Single changes to a nanobody against TsaE

The target is the bacterial tRNA threonylcarbamoyladenosine biosynthesis protein TsaE.

Target sequence: MLSVITKSEKETQKFAYEFAKKLNLEQLPVIIKLIGEVGSGKTTFTRGFLKFFNIENVRSPSFTIINEYNVNSLKIYHIDFYRLKGFEFENLGIDEILMRKAIIIIEWAQNVNLNFEKTIDIKFEILSENERKITIFF

Starting nanobody, numbered sequentially along the chain: QVQLVESGGGLVQPGGSLRLSCVDSRDFFGLIGANWYRQAPGKERELVAALSSGGSTNYADSVKGRFTISRDNAKNTVYLQMRDLKPEDTAVYYCNLDLRFMGATGPWGQGTQVTVSS

Structure prediction before any mutation:
Amino acid sequence: MLSVITKSEKETQKFAYEFAKKLNLEQLPVIIKLIGEVGSGKTTFTRGFLKFFNIENVRSPSFTIINEYNVNSLKIYHIDFYRLKGFEFENLGIDEILMRKAIIIIEWAQNVNLNFEKTIDIKFEILSENERKITIFF
Amino acid sequence: QVQLVESGGGLVQPGGSLRLSCVDSRDFFGLIGANWYRQAPGKERELVAALSSGGSTNYADSVKGRFTISRDNAKNTVYLQMRDLKPEDTAVYYCNLDLRFMGATGPWGQGTQVTVSS
Repeated sequence: MLSVITKSEKETQKFAYEFAKKLNLEQLPVIIKLIGEVGSGKTTFTRGFLKFFNIENVRSPSFTIINEYNVNSLKIYHIDFYRLKGFEFENLGIDEILMRKAIIIIEWAQNVNLNFEKTIDIKFEILSENERKITIFF
Repeated sequence: QVQLVESGGGLVQPGGSLRLSCVDSRDFFGLIGANWYRQAPGKERELVAALSSGGSTNYADSVKGRFTISRDNAKNTVYLQMRDLKPEDTAVYYCNLDLRFMGATGPWGQGTQVTVSS
């Protein structure tokens, strides 16, 4: 359990950029669960993370549920379960995506009942207007 | 939660060799990288060797040329091969994931004791 405190969206994005840079892409899949309240920094983190891969104009896929990005041979999925509940999406093919050799970033994973074998969980806590506590669980 | 288990320590004469092992129950060494630290009696814990996720290595000046960090992804294990051991290498040795970019310094396991005595 490892934590940092960020004092702006820019700092959260920079932290996420450095985290993405750290990952060994020969070790896919990488499943990352982003955990926190609305406005806690999950999508801000995702923007910084995807910037490492030169992906811009990122927004949460709360309506599309799944956004797919292709960077050369690397696939990145950004999934948002905000609008979903319980077992409503068992047959949406999410299980198949979780098995792919990809980076898979999931917001609101607690809204569905899916079993994840191995994930990196990142918790976002609002400390003040501009401060966030970001905790990484391996 | 990740759980890291160190082993392979023991008592050795000066000039001897030991190989320390660190097993990662959740198999994150290949993705993130790994570090070895040590803490001698009365001293602060210090970085000894680092293996980045990309395979680059870095060593403390006091152990360069004598210690080698390596990884076996099939066994989820990181090693510290120690050669030409000296009394000043006596310490408890700890492994951790390479999370220095976060400023992280723990949590720590029990470690493995290395004692070099004449």

All structures and effects reported here come from a computer model of the interface, not from measurement.

Mutant 1. With proline in place of Met102 in CDR3, predicted binding is essentially unchanged from the parent, here the starting nanobody. Methionine lies against target Leu2, Val4, Phe15 and Ile136, whereas proline only grazes Val4. Other contacts shift, with binder Leu99 gaining target Phe19 and binder Phe101 gaining target Leu2, which may offset the loss. The parent stays.

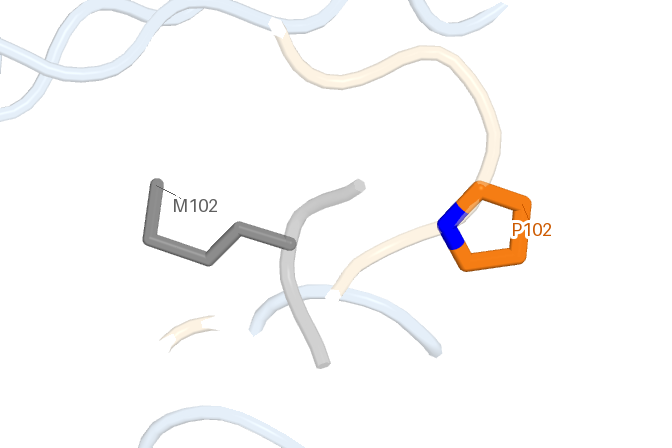
Proline (orange) in place of Met102 (gray), with the parent overlaid on the mutant's pose; target residues, blue in these close-ups, are too distant to appear. In every panel, a dashed line is a polar contact in that particular model; only those that persist from model to model count as bonds in the text.

Mutant 2. Isoleucine in place of Pro107 in CDR3 gives a poorer predicted binder. Proline's faint contact with target Met1 disappears, and binder Met102 loses target Val4 and Ile136. The rigid proline ring may help hold the loop in position, and it is retained.

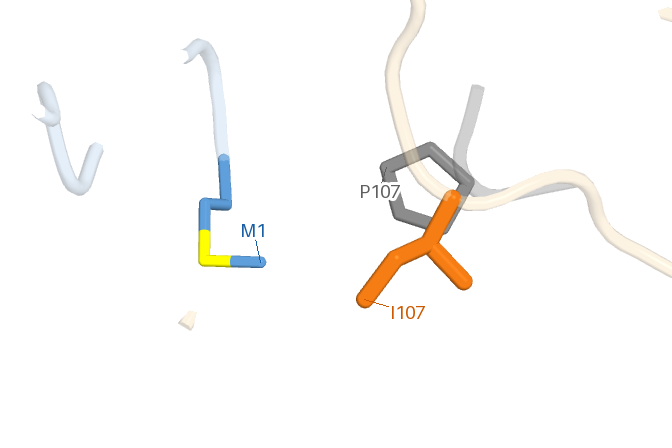
Isoleucine in place of Pro107, with target Met1.

Mutant 3. Isoleucine in place of Phe101 in CDR3 makes the nanobody more likely to bind, by the model. Both side chains rest on Phe15, Glu18, Phe19 and Lys22 of a target helix. Nearby, binder Leu99 gains target Phe19 and Lys22, and binder Pro107 settles against target Met1. The smaller hydrophobic residue may let the loop seat better, although hydrogen bonds to target Asn24 and Lys22 and the contact of binder Met102 with target Leu2 are lost. This mutant becomes the parent.

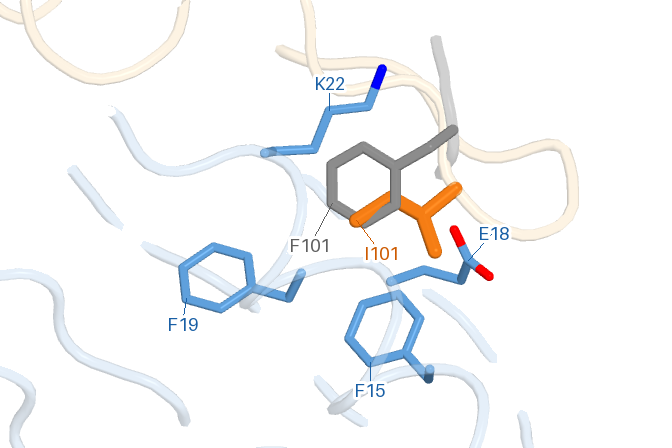
Isoleucine in place of Phe101, with target Phe15, Glu18, Phe19 and Lys22.

Mutant 4. For glutamate in place of Ile32 in CDR1, the predicted effect is strongly negative. Isoleucine sits against target Phe138, while the mutant cannot be placed on the target with confidence. The likely cost is putting a charge into a nonpolar contact. The change is dropped.

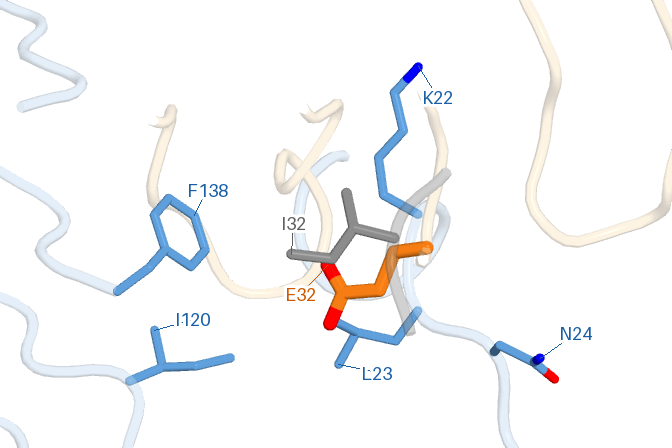
Glutamate in place of Ile32, overlaid on the parent's pose, with target Lys22, Leu23, Asn24, Ile120 and Phe138.

Mutant 5. Tryptophan in place of Phe28 in CDR1 yields a better predicted binder. It keeps phenylalanine's contacts with target Lys118, Ile120 and Phe138 and adds Thr119, suggesting that the larger ring covers this surface more fully. Binder Gln1 also gains target Phe137, while binder Arg26 gives up a hydrogen bond to the target's Phe138 backbone. This mutant, carrying Trp28 and Ile101, becomes the parent.

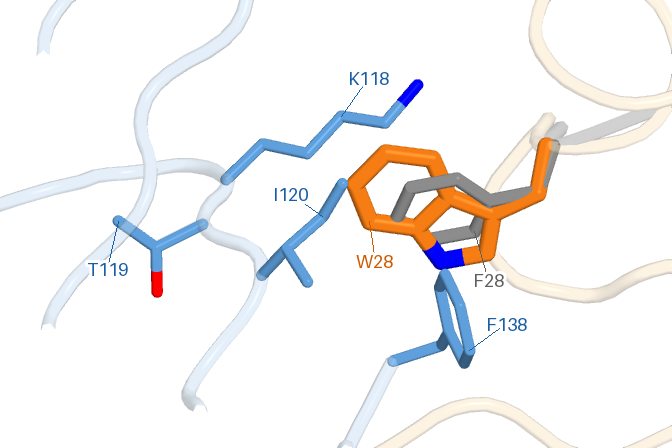
Tryptophan in place of Phe28, with target Lys118, Thr119, Ile120 and Phe138.

Mutant 6. With glycine in place of Leu31 in CDR1, the nanobody is far less likely to bind, by the model. Leucine nestles against target Leu23, Gln27 and Val30, and its backbone hydrogen-bonds to that of target Asn24. The mutant adopts a different pose, with Gly31 bonded to the backbone of target Ile66. The leucine side chain appears to anchor the original pose, and it is kept.

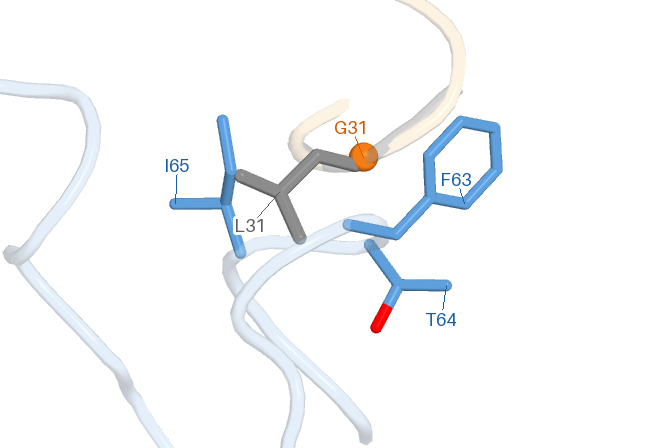
Glycine in place of Leu31, with the parent overlaid on the mutant's pose and target Phe63, Thr64 and Ile65 drawn.

Mutant 7. Arginine in place of Leu31 has a large negative predicted effect. It preserves the bond to target Asn24 and the contact with Gln27, and adds hydrogen bonds to the target backbone at Gln27 and Pro29. However, it loses target Leu23 and Val30 and brings a positive charge near target Lys118. The polar gains evidently do not replace the hydrophobic fit, and the parent stands.

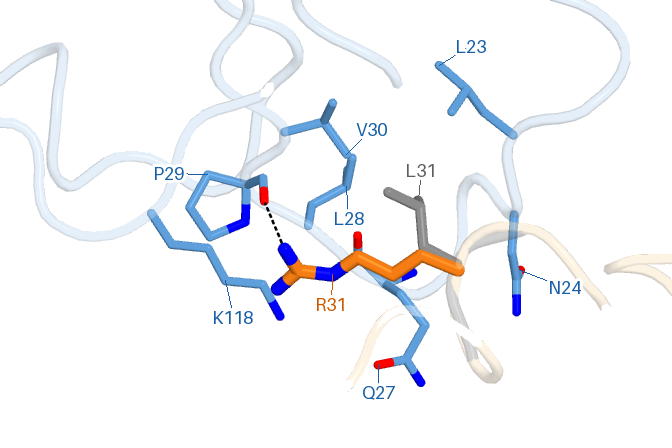
Arginine in place of Leu31, with target Leu23, Asn24, Gln27, Leu28, Pro29, Val30 and Lys118.

Mutant 8. For valine in place of Thr105 in CDR3, the predicted effect is neutral. These similarly shaped residues both just brush target Met1 and Leu2, so the threonine hydroxyl seems to contribute little. The parent is unchanged.

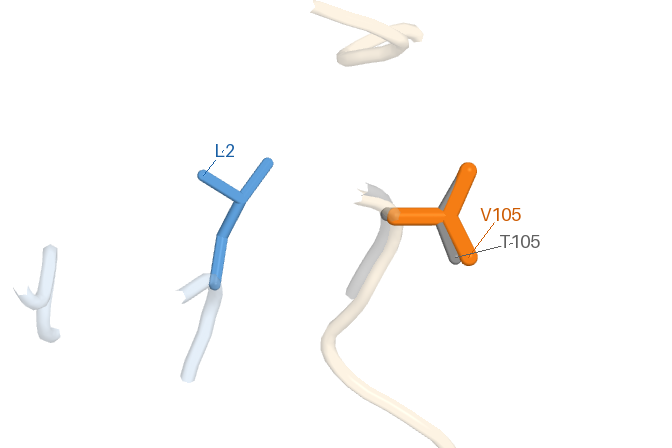
Valine in place of Thr105, with target Leu2.

Mutant 9. Methionine in place of Ile32 produces a poorer predicted binder. It keeps the contact with target Phe138 and also reaches target Leu23, so lost contacts do not explain the result. The branched, less flexible isoleucine may simply fit better, and it remains.

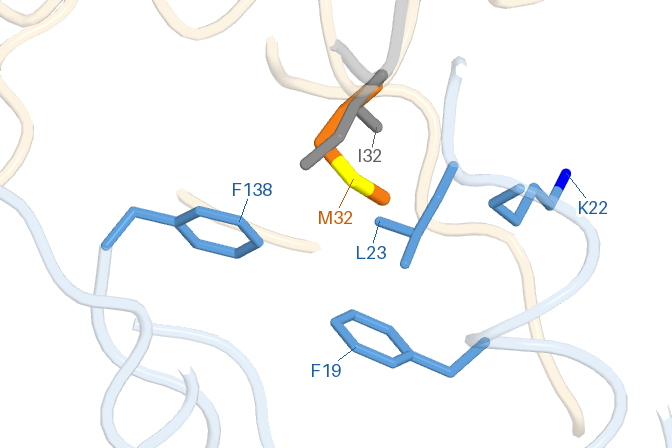
Methionine in place of Ile32, with target Phe19, Lys22, Leu23 and Phe138.

Mutant 10. Alanine in place of Met102 leaves the nanobody less likely to bind, by the model. In the current parent, methionine lies against target Glu11 and Phe15. Alanine only skims target Val4, although binder Arg26 gains a contact with target Phe138. Proline also lost contacts here without penalty in the starting nanobody, so the value of methionine may depend on its neighbors or on loop shape. Methionine is retained.

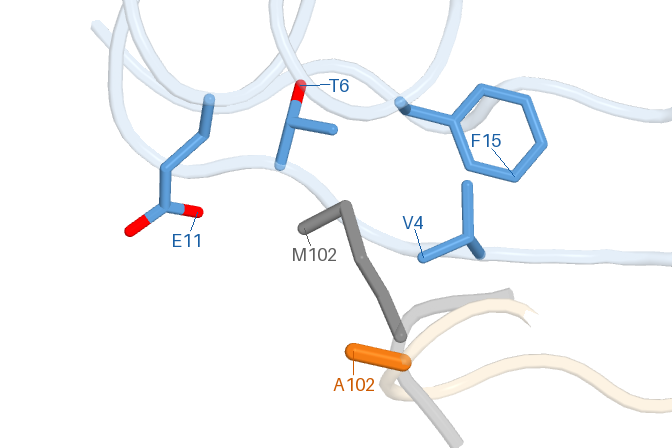
Alanine in place of Met102, with target Val4, Thr6, Glu11 and Phe15.

Mutant 11. Serine in place of Leu31 makes a much poorer predicted binder. The model finds no reliable arrangement for the complex. A short, polar side chain presumably cannot cover target Leu23 and Val30 as leucine does, and the change is discarded.

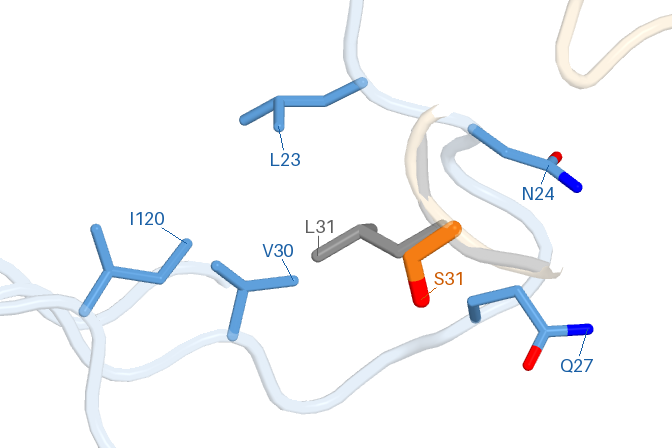
Serine in place of Leu31, overlaid on the parent's pose, with target Leu23, Asn24, Gln27, Val30 and Ile120.

Mutant 12. With lysine in place of Thr105, the predicted effect is strongly negative. Threonine's light contacts with target Met1 and Leu2 vanish, and lysine forms no consistent ones. So small a loss hardly explains the drop. Since valine is tolerated, lysine's length or charge may be responsible. Threonine stays.

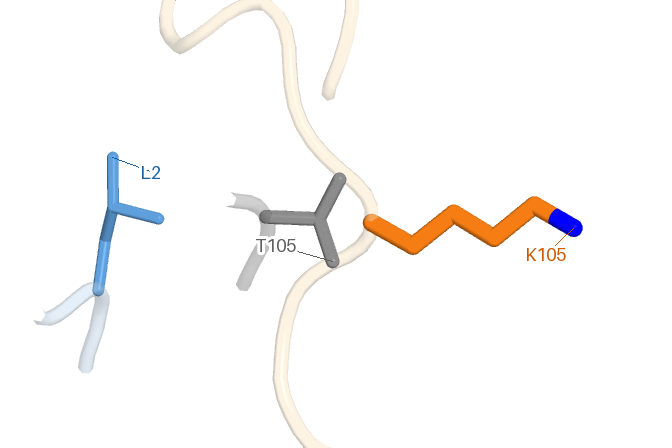
Lysine in place of Thr105, with target Leu2.

Mutant 13. Glycine in place of Ala104 in CDR3 makes the nanobody much less likely to bind, by the model. Alanine's methyl group presses on target Leu2, which glycine scarcely reaches. Losing that contact and loosening the loop backbone may both contribute. The change is not kept.

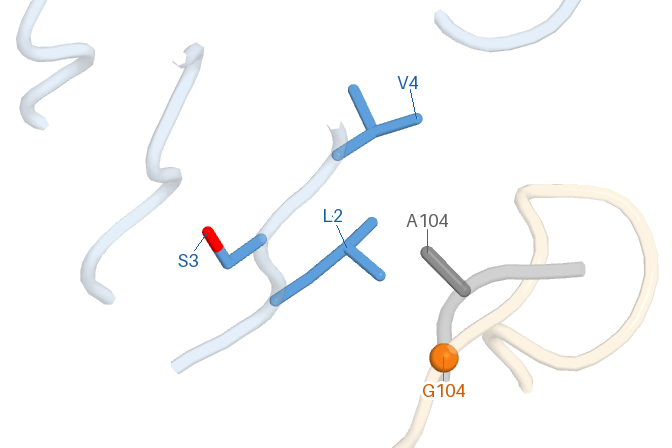
Glycine in place of Ala104, with target Leu2, Ser3 and Val4.

Mutant 14. The predicted effect of proline in place of Leu31 is large and negative, and the mutant has no dependable pose. Proline lacks a backbone NH and restricts the loop, so it may disturb the bond to target Asn24 as well as the fit against target Leu23, Gln27 and Val30. The parent is retained.

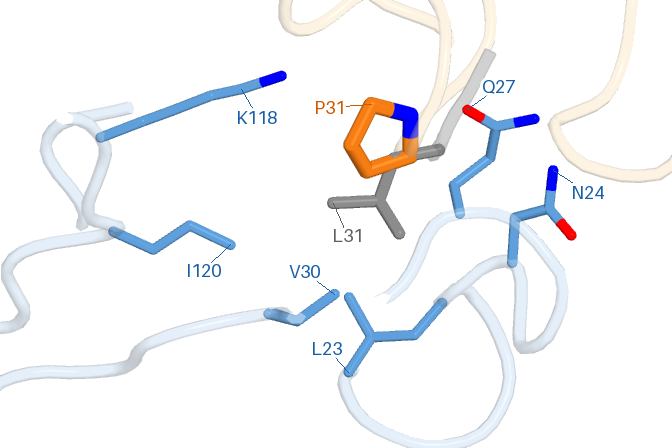
Proline in place of Leu31, with target Leu23, Asn24, Gln27, Val30, Lys118 and Ile120.

Mutant 15. With methionine in place of Ala34 in CDR1, the nanobody is a poorer predicted binder. Neither residue makes lasting contact with the target, but binder Gln1 loses target Phe137. The effect is probably indirect, perhaps from crowding within the nanobody. Alanine stays.

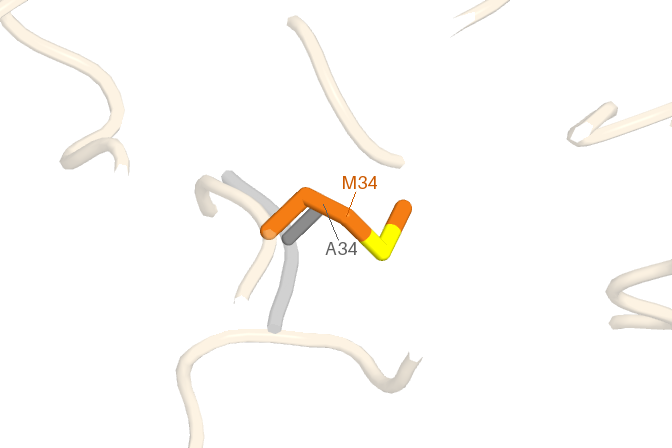
Methionine in place of Ala34, with no target residue near enough to draw.

Mutant 16. Phenylalanine in place of Leu31 gives a far poorer predicted binder. It keeps the backbone bond to target Asn24 and the contacts with Gln27 and Val30, but trades target Leu23 for Lys118. Hydrophobicity alone thus seems insufficient, and leucine's shape and reach to Leu23 probably matter. The parent stands.

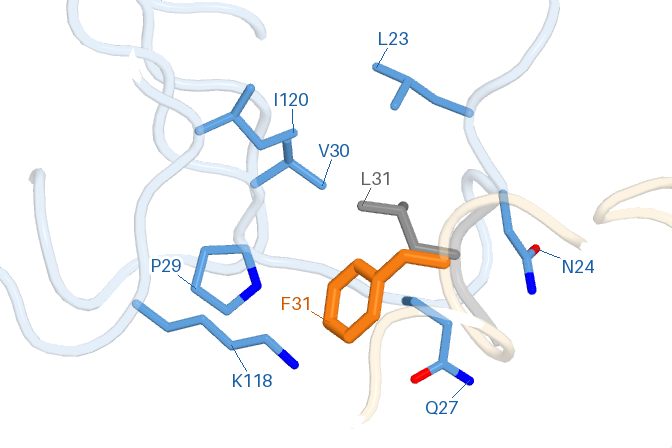
Phenylalanine in place of Leu31, with target Leu23, Asn24, Gln27, Pro29, Val30, Lys118 and Ile120.

Mutant 17. For proline in place of Arg26 in CDR1, the predicted effect is negative. The arginine backbone hydrogen-bonds to target Lys118, whereas proline holds no stable contact, and binder Gln1 loses target Phe137. Proline's constrained backbone may pull this part of the loop out of position. The change is dropped.

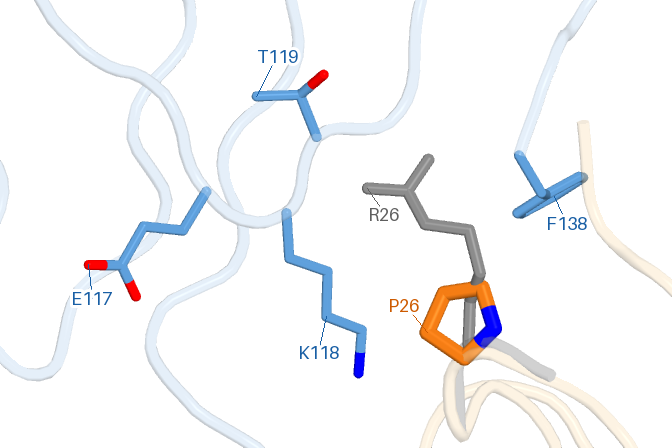
Proline in place of Arg26, with target Glu117, Lys118, Thr119 and Phe138.

The best design is mutant 5, with tryptophan in place of Phe28 and isoleucine in place of Phe101. It is a far better predicted binder than the starting nanobody, and its interface is modelled with confidence.

Final sequence: QVQLVESGGGLVQPGGSLRLSCVDSRDWFGLIGANWYRQAPGKERELVAALSSGGSTNYADSVKGRFTISRDNAKNTVYLQMRDLKPEDTAVYYCNLDLRIMGATGPWGQGTQVTVSS

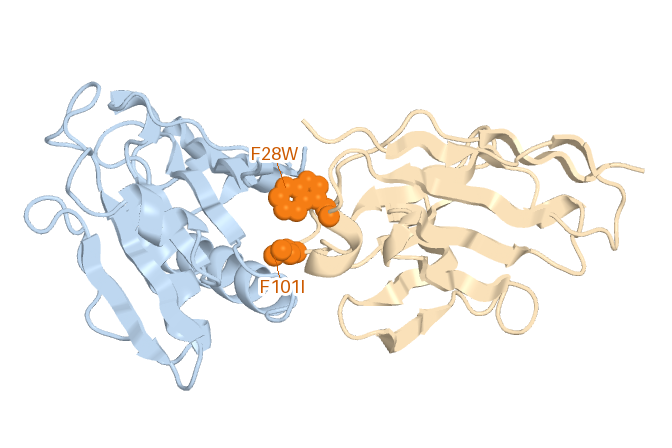
The final complex, with the target in pale blue, the nanobody in pale orange and the changed side chains, Trp28 and Ile101, as orange spheres.

The predictions favor a largely hydrophobic interface with closely fitted side chains. In CDR1, they favor leucine at 31 against target Leu23, Gln27 and Val30, and tryptophan at 28 across target Lys118 to Ile120 and Phe138. Isoleucine at 32 also meets target Phe138, as do binder Val2, Leu97 and Leu99. In CDR3, they favor isoleucine at 101 against the target helix at Phe15, Glu18 and Phe19, alanine at 104 against target Leu2, and, less clearly, methionine at 102.

Polar contacts complete the modelled interface. The CDR1 backbone bonds to target Asn24 and Lys118, the backbone of binder Val2 pairs with that of target Phe138, and binder Asp98 forms a salt bridge with target Lys22.

The predictions disfavor every replacement tried for binder Leu31, whether smaller, aromatic or charged. They also weigh against glutamate or methionine at 32, lysine at 105, glycine at 104, alanine at 102, proline at 26, extra bulk at 34 and isoleucine in place of Pro107.